A tryptophan, the only one in the target chain, sits on a helix among leucines and valines, with charged residues and a polar loop nearby. The target is a HEAT repeat domain-containing protein from Actinomycetes, possibly a single domain of it, and the binder is a nanobody. Every structure and every verdict on binding here comes from computation, not experiment.

Target: MAVNEELDNLSSKELHDRAVRLAARRGDVKYLWQLLTRIPAAEAAAGNLGESEADIKYVLPLLDDYIHAGDGAVAEQLRPFYLDYLLQHSE

Starting nanobody: EVQLVESGGGLVQPGGSLRLSCVGSGRTSGIFLLGWYRQAPGQEPEFLARILLTTLTVYADSVKGRFTISRDLAKSTVYLQMDYLKPEDTAVYYCNAYFFGSLDEAWGQGTQVTVSS

In silico complex, binder last:
């Protein structure tokens, strides 16, 4: 409970960076996949990502750009998603 | 359906370098998370490095600064550059990958690295 208030004061970029790095460090493939599927570039190609289309190669650079930037409106909308993860795996 | 094959292992002196390769065959465009692990006899497997998509990397503290993971998407290859090798780095090195959608996991068969004084 008290940890929520400290984390909630962090910027969306800081929360993103911490959550992504924690999940990558832990090998949490499910969380990383869920995060990637919430990105607008992936959402725009959503019918192709689940349908084995060749569009994954087209989408990968866009996903890379998002993962490295981790800011903007998408990151703001994902704050609860980052917070829940960080609280679940903080000591 | 996707097969991973490690190569580049061998015998090297302390302080030396090796570059491991993990080559995927099949439908590798769907791989979004790739990693390297190692296991020495009598020890638990140890995470070394992971790359998300093509550029975001994380490292275990034991190898940070000495090992570098990278990915060449066009060649369907992930590399592990290992510098300043120590006898403690002696192990079998494995790569693994996870796929978009299915989250299926693939592993390589491993490559032996021996660092002898």
């Amino acid at each position: 409970m008290a940890v929520n208030e400290e984390l909630d004061n962090l910027s969306s970029k800081e929360l993103h960076d911490r959550a992504v790095r924690l999940a990558a460090r832990r090998g949490d493939v499910k969380y990383l996949w869920q995060l990637l599927t919430r990105i607008p570039a992936a959402e725009a190609a959503a019918g192709n990502l689940g349908e084995s289309e060749a569009d994954i190669k087209y989408v990968l650079p866009l996903l890379d750009d998002y993962i490295h930037a981790g800011d903007g409106a998408v990151a703001e909308q994902l704050r609860p998603f980052y917070l829940d993860y960080l609280l679940q795996h903080s000591e | 359906e996707v097969q991973l094959v490690e190569s580049g292992g061998g015998l090297v002196q302390p302080g030396g370098s090796l570059r491991l390769s993990c080559v995927g065959s099949g439908r590798t465009s769907g791989i979004f998370l790739l990693g390297w692990y190692r296991q020495a006899p009598g020890q638990e497997p140890e995470f070394l490095a992971r790359i998300l998509l093509t550029t975001l990397t994380v490292y275990a503290d034991s190898v940070k600064g000495r090992f570098t993971i990278s990915r060449d998407l066009a060649k369907s290859t992930v590399y592990l550059q290992m510098d300043y090798l120590k006898p403690e780095d002696t192990a079998v090195y494995y790569c693994n990958a996870y796929f978009f959608g299915s989250l299926d996991e693939a592993w390589g068969q491993g490559t032996q690295v021996t660092v002898s004084s």

Numbering is sequential along each chain, not by an antibody scheme. Replacements are always in the binder, and each candidate is built from and compared with the best design so far.

The first candidate pairs G101→K with L103→G in CDR3 and is predicted to weaken binding greatly. The leucine rests on target V29 and the tryptophan, W33, which the glycine only grazes. No reliable pose emerges. Lost hydrophobic cover or the added lysine could be responsible.

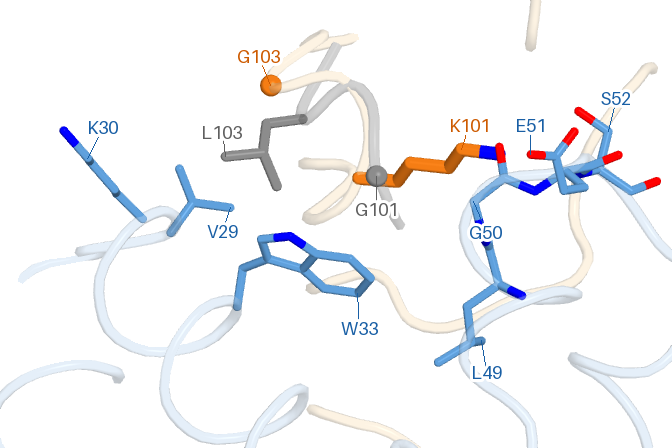
G101→K and L103→G, overlaid on the earlier pose near target V29 and W33, with old side chains gray, new ones orange and target residues blue. Each close-up shows one of several predicted models, with close polar atoms joined by dashes; only those that persist from model to model count as bonds in the text.

L53→S, in CDR2, is also predicted to weaken binding greatly. The leucine lies against target L36, L63, D64 and I67, a mostly nonpolar patch. Serine, which yields no dependable pose, is probably too small and polar to cover it.

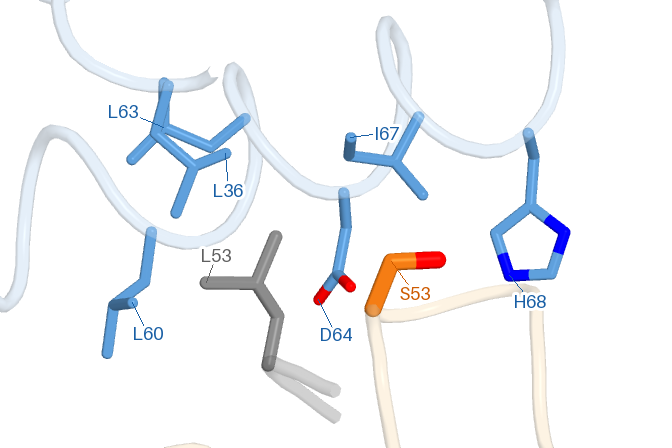
L53→S, overlaid on the earlier pose beside target L36, L63, D64 and I67.

Together, L53→T and T54→S bring a large predicted weakening. The new threonine hydrogen-bonds to target D64 but leaves L36, L63 and I67 behind, while the serine loses the hydrogen bonds that binder T54 makes to D64. Binder F100 also slips off target L60 and L63. New packing from CDR1 evidently fails to compensate.

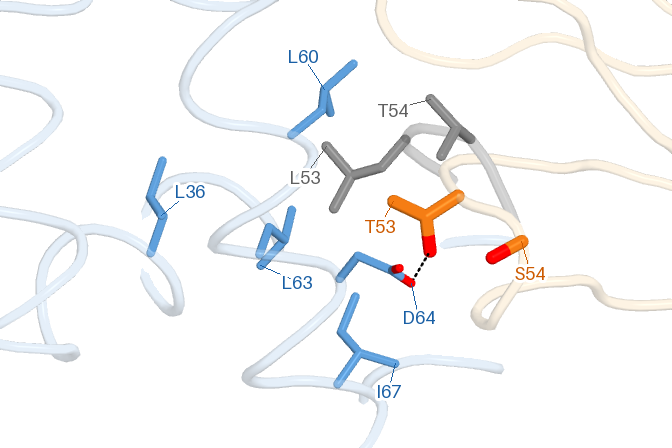
L53→T and T54→S, with target L36, L63, D64 and I67.

S102→T, in CDR3, leaves predicted binding essentially unchanged. Neither residue keeps a steady contact with the target, so the added methyl group seems to have nothing to meet. The serine stays.

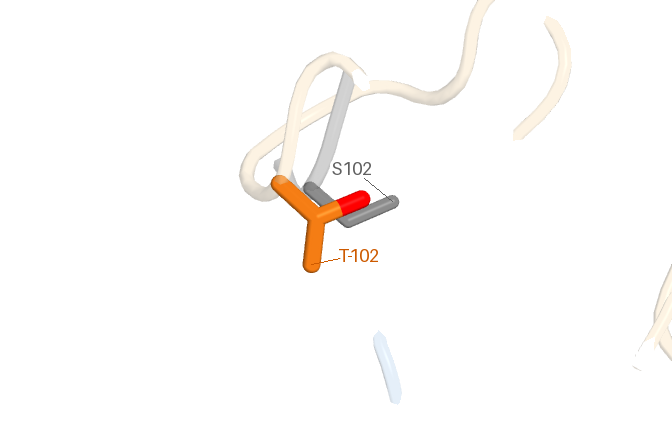
S102→T, with no target residue near enough to draw.

R50→S, in CDR2, is predicted to weaken binding. The arginine hydrogen-bonds to the backbone of target A24 and R25 and lies against G27, where a helix gives way to a loop. Serine keeps only the bond to A24. Binder F47 and V58 gain contacts, but apparently too little to make up for arginine's reach.

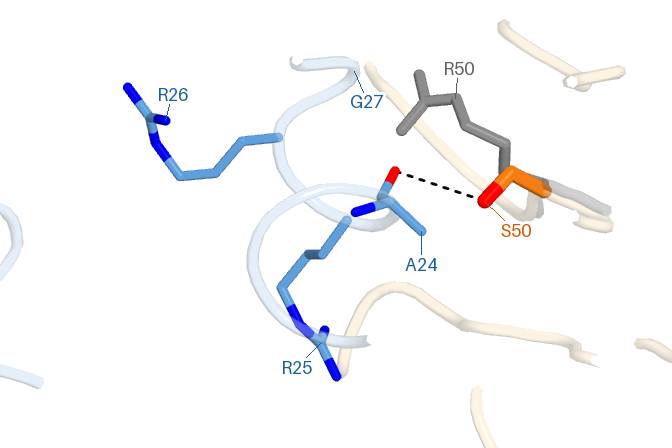
R50→S, with target A24, R25 and G27.

With R50→W, the prediction is for much weaker binding. No trustworthy pose shows what replaces the arginine's contacts. A rigid ring plausibly cannot reproduce the backbone bonds of a flexible side chain with several hydrogen-bond donors.

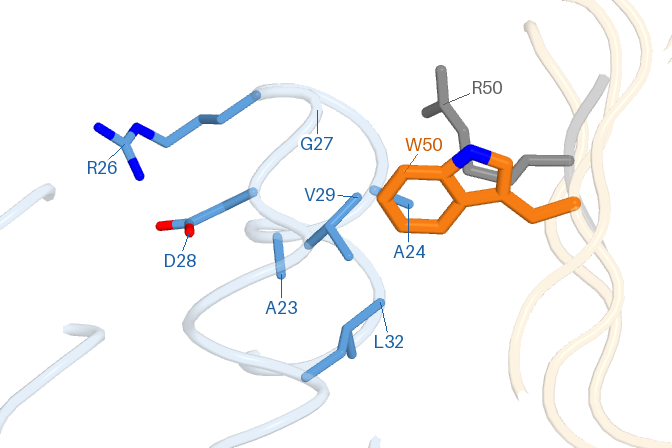
R50→W, with target A24, G27 and V29.

L53→G is predicted to weaken binding. Glycine only brushes target L60, L63 and D64, and the leucine's packing is gone, although binder L56, V58 and F100 pick up contacts. Removing the side chain costs less than serine does, perhaps because it puts no hydroxyl against the nonpolar patch.

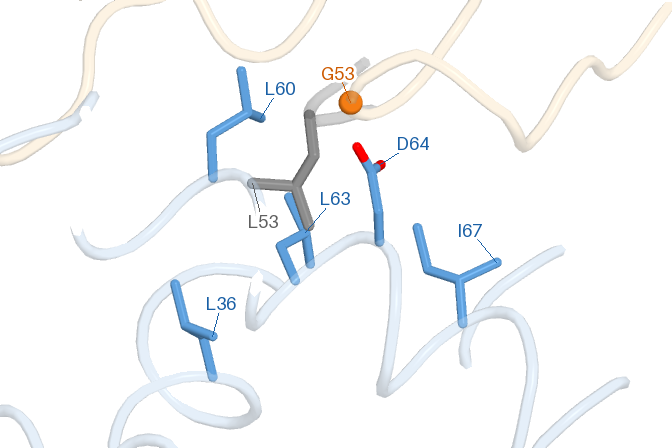
L53→G, with target L36, L60, L63, D64 and I67.

A large predicted weakening follows F100→R in CDR3. The phenylalanine nestles among target W33, I56, L60 and L63, whereas the arginine candidate has no credible pose. A long, charged side chain probably suits these surroundings poorly.

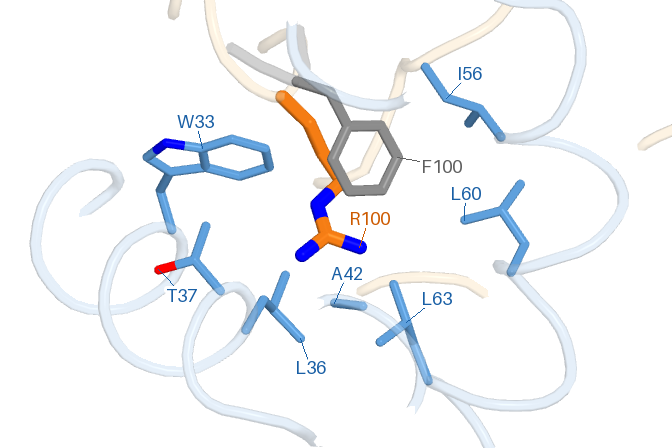
F100→R, overlaid on the earlier pose among target W33, I56, L60 and L63.

L56→F, in CDR2, is predicted to strengthen binding. The leucine touches target V20 and I67 and makes a backbone hydrogen bond to H68. Phenylalanine gives up that bond but spreads across V20, R21, I67 and H68. Binder T55 loses its packing on target H68, while binder V58 reaches target R21 and binder L33 reaches target G27. The broader ring likely covers this surface better, including the aliphatic stem of target R21. This becomes the best design so far.

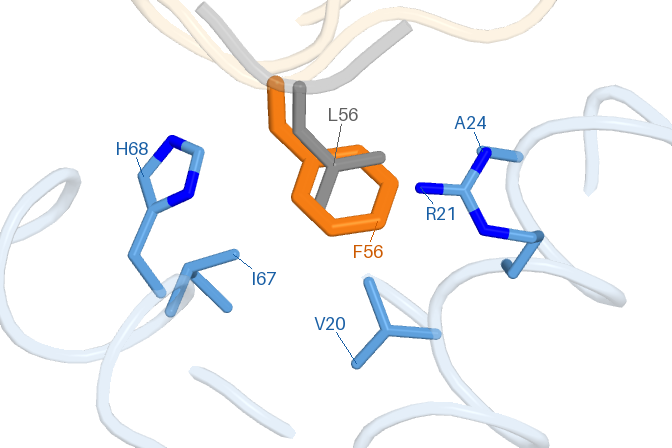
L56→F, with target V20, R21, I67 and H68.

Combining L52→A and L53→D in CDR2 is predicted to weaken binding sharply. Binder L52 covers target L32 and I67, and binder L53 covers the adjoining patch. No reliable pose remains. The pair strips away nonpolar surface and would put a negative charge beside target D64, and either effect could matter.

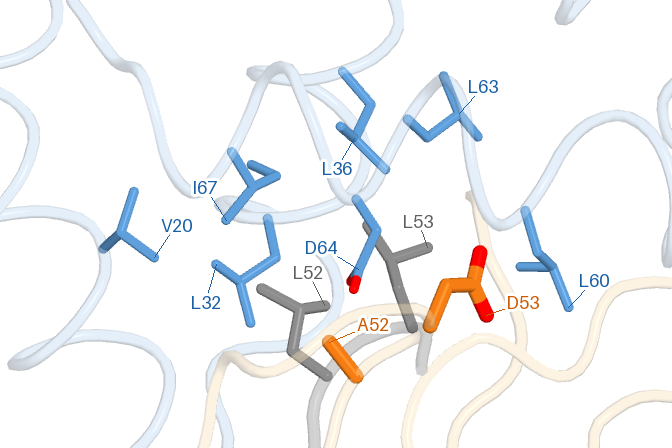
L52→A and L53→D, overlaid on the earlier pose near target L32, L36, D64 and I67.

G30→R in CDR1, together with F100→S, is predicted to strengthen binding. Where glycine only skims target I56, arginine lies along loop residues E53, A54 and D55, forms a salt bridge with E53, and hydrogen-bonds to the backbone of S52 and A54. The serine gives up most of phenylalanine's packing but still touches target W33 and bonds to the A54 backbone. Binder R27 and S29 also engage target E53 and D55, respectively. A polar network on this acidic loop appears to outweigh the lost packing, though neither replacement can be credited alone. Both join F56 in the best design so far.

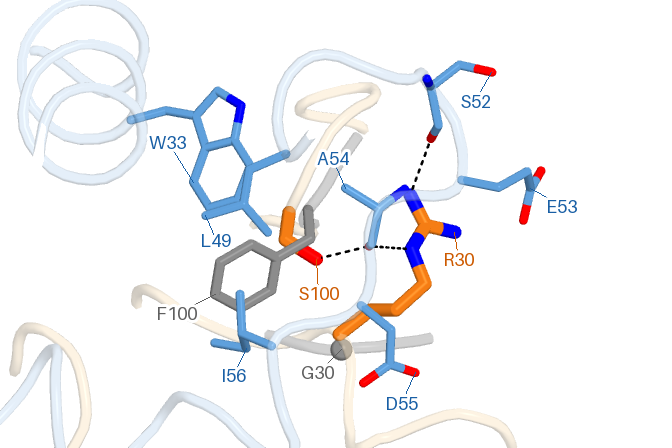
G30→R and F100→S, with target W33, S52, E53, A54 and D55.

For L33→Y, in CDR1, predicted binding weakens greatly. The leucine fits against target V29 and L32, and tyrosine gives no dependable pose. The space may be too tight for a ring with a polar tip.

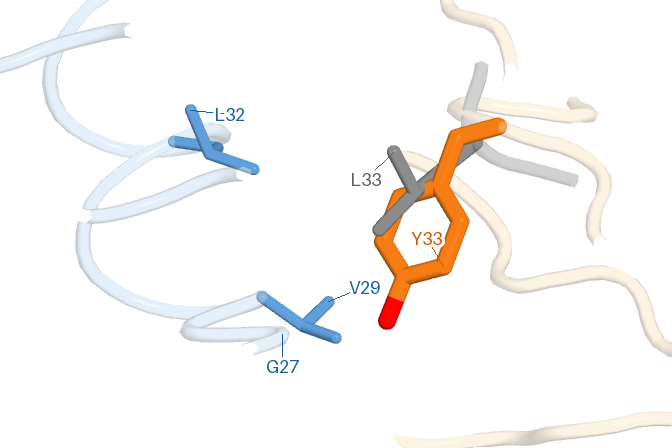
L33→Y, overlaid on the earlier pose beside target G27, V29 and L32.

I31→L in CDR1 and S102→R in CDR3 together are predicted to weaken binding severely. The isoleucine hardly meets target I56, but the serine now lies against target S52, sharing a backbone hydrogen bond. Arginine might crowd that contact, or leucine might reshape CDR1. Without a convincing pose, the cause stays open.

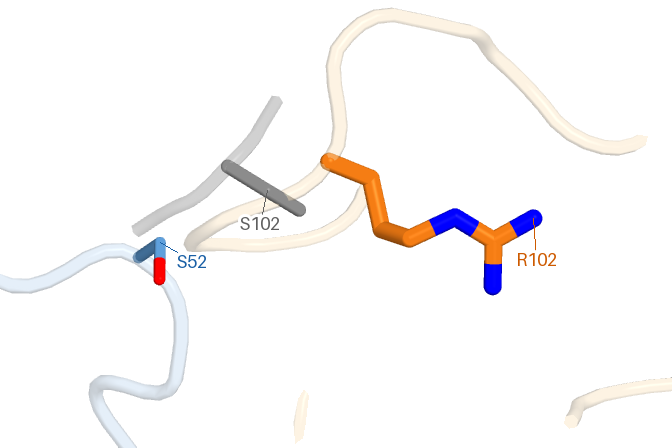
S102→R, overlaid on the earlier pose beside target S52.

The candidate with V58→F in CDR2 and Y98→H in CDR3 is predicted to weaken binding greatly. The valine sits against target R21, A24 and R25, and the tyrosine against target V29. No pose can be trusted, so crowding at the first position and lost packing at the second are only possibilities.

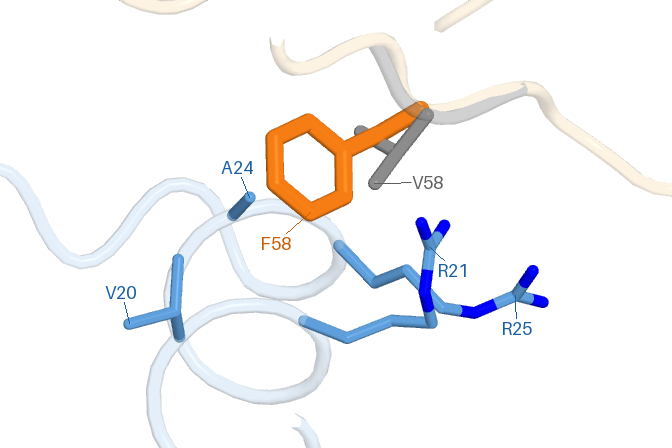
V58→F, overlaid on the earlier pose near target R21, A24 and R25.

Much weaker binding is predicted for S29→K in CDR1 with F56→Y. The serine hydrogen-bonds to target D55 and touches K57, so lysine could bring like charges together. Tyrosine adds a hydroxyl to the ring covering target V20, R21 and I67. The pose is unresolved, and the two effects cannot be separated.

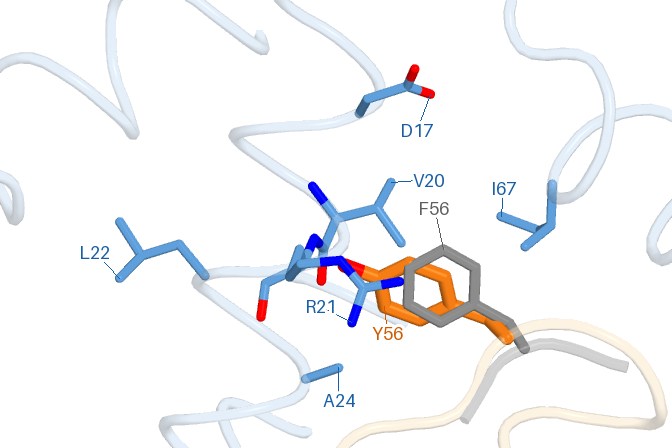
F56→Y, overlaid on the earlier pose near target V20, R21 and I67.

R27→L in CDR1 with G101→F in CDR3 produces a large predicted weakening. Leucine cannot keep the arginine's salt bridge to target E53. The glycine lies close to target W33, E51, S52 and A54, where a ring may not fit. No reliable pose distinguishes these explanations.

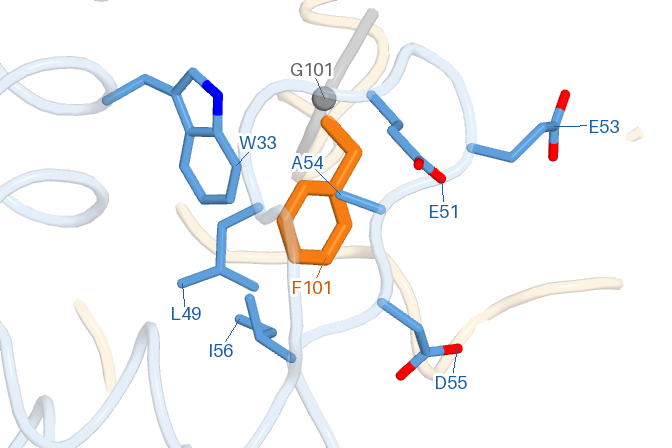
G101→F, overlaid on the earlier pose near target W33, E51 and A54.

S29→G with L52→P is predicted to weaken binding greatly, and leaves the pose uncertain. Glycine lacks the hydroxyl available to target D55. Proline shortens the side chain that meets target L32 and I67, and may also distort CDR2.

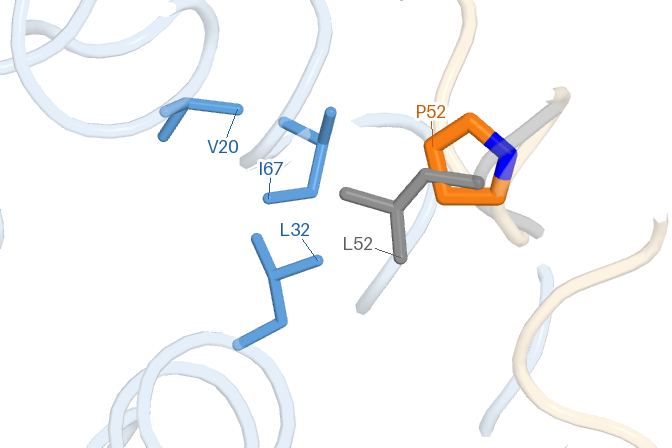
L52→P, overlaid on the earlier pose near target V20, L32 and I67.

On its own, S29→F causes a steep predicted weakening. The serine's place beside target D55 and K57 goes to a bulky ring with no hydrogen-bonding group, and no credible pose results. A small polar residue seems to suit this position, consistent with the lysine and glycine candidates.

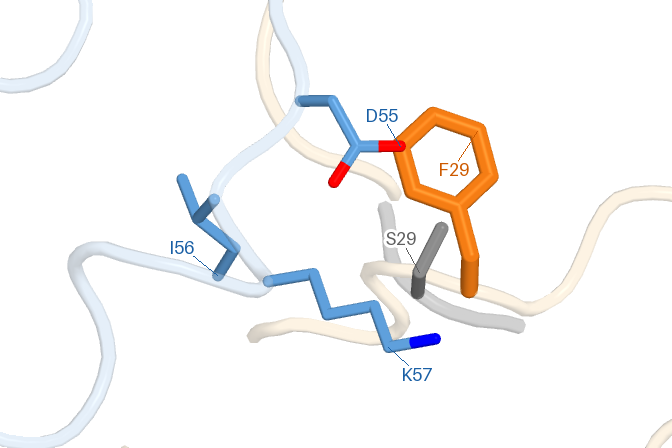
S29→F, overlaid on the earlier pose beside target D55, I56 and K57.

F32→L in CDR1 with T55→H in CDR2 is predicted to weaken binding substantially. The phenylalanine spans target V29, W33 and L36, while the threonine now scarcely touches target D64. Losing the aromatic face is a plausible cause, but there is no reliable pose and the histidine could contribute.

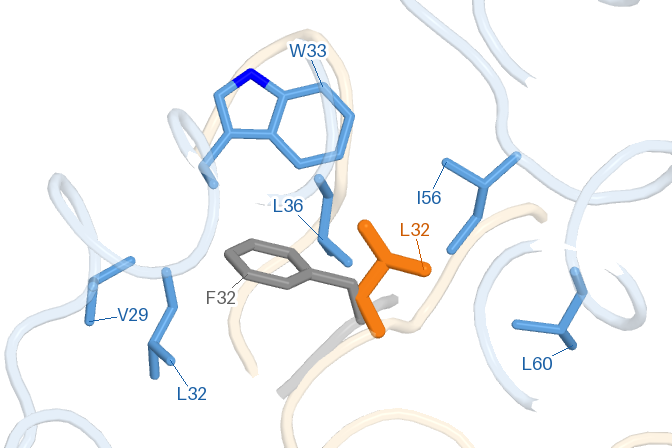
F32→L, overlaid on the earlier pose among target V29, W33 and L36.

The best design overall carries G30→R, L56→F and F100→S. It has a confidently modelled interface and is predicted to bind much more strongly than the starting nanobody.

Final nanobody: EVQLVESGGGLVQPGGSLRLSCVGSGRTSRIFLLGWYRQAPGQEPEFLARILLTTFTVYADSVKGRFTISRDLAKSTVYLQMDYLKPEDTAVYYCNAYFSGSLDEAWGQGTQVTVSS

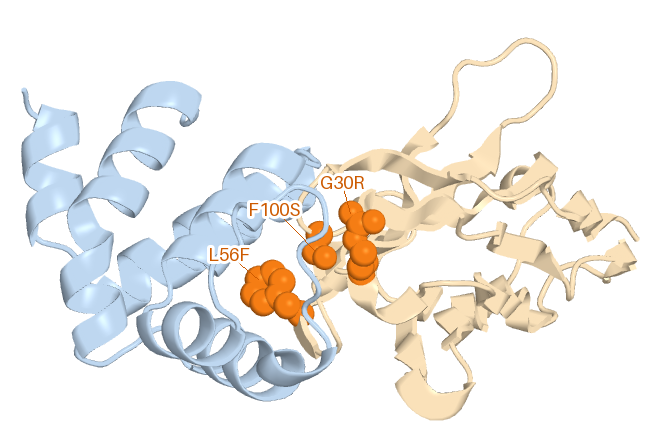
The final complex, with the target pale blue, the binder pale orange and the side chains that differ from the start as orange spheres.

The predictions favor a binder that covers the target's nonpolar helical face with closely fitted side chains. Binder L53 meets target L36, L60, L63 and I67, binder L33 meets target V29 and L32, and the ring of binder F56 spans target V20, R21 and I67. Binder F32, L52 and L103 complete this cover, though none is varied alone.

Around that face, the predictions favor well-placed polar groups: a long hydrogen-bond donor such as binder R50 for the backbone near target A24, binder T54 for target D64, and binder R27, R30 and a small S29 for the acidic loop at target E53 and D55. Binder position 100 accepts serine in the company of R30, while arginine there fares poorly in the earlier design. The replacements to avoid, on these predictions, are small or polar residues at binder position 53, bulky rings at binder positions 29, 33 and 50, and a short side chain in place of binder R50.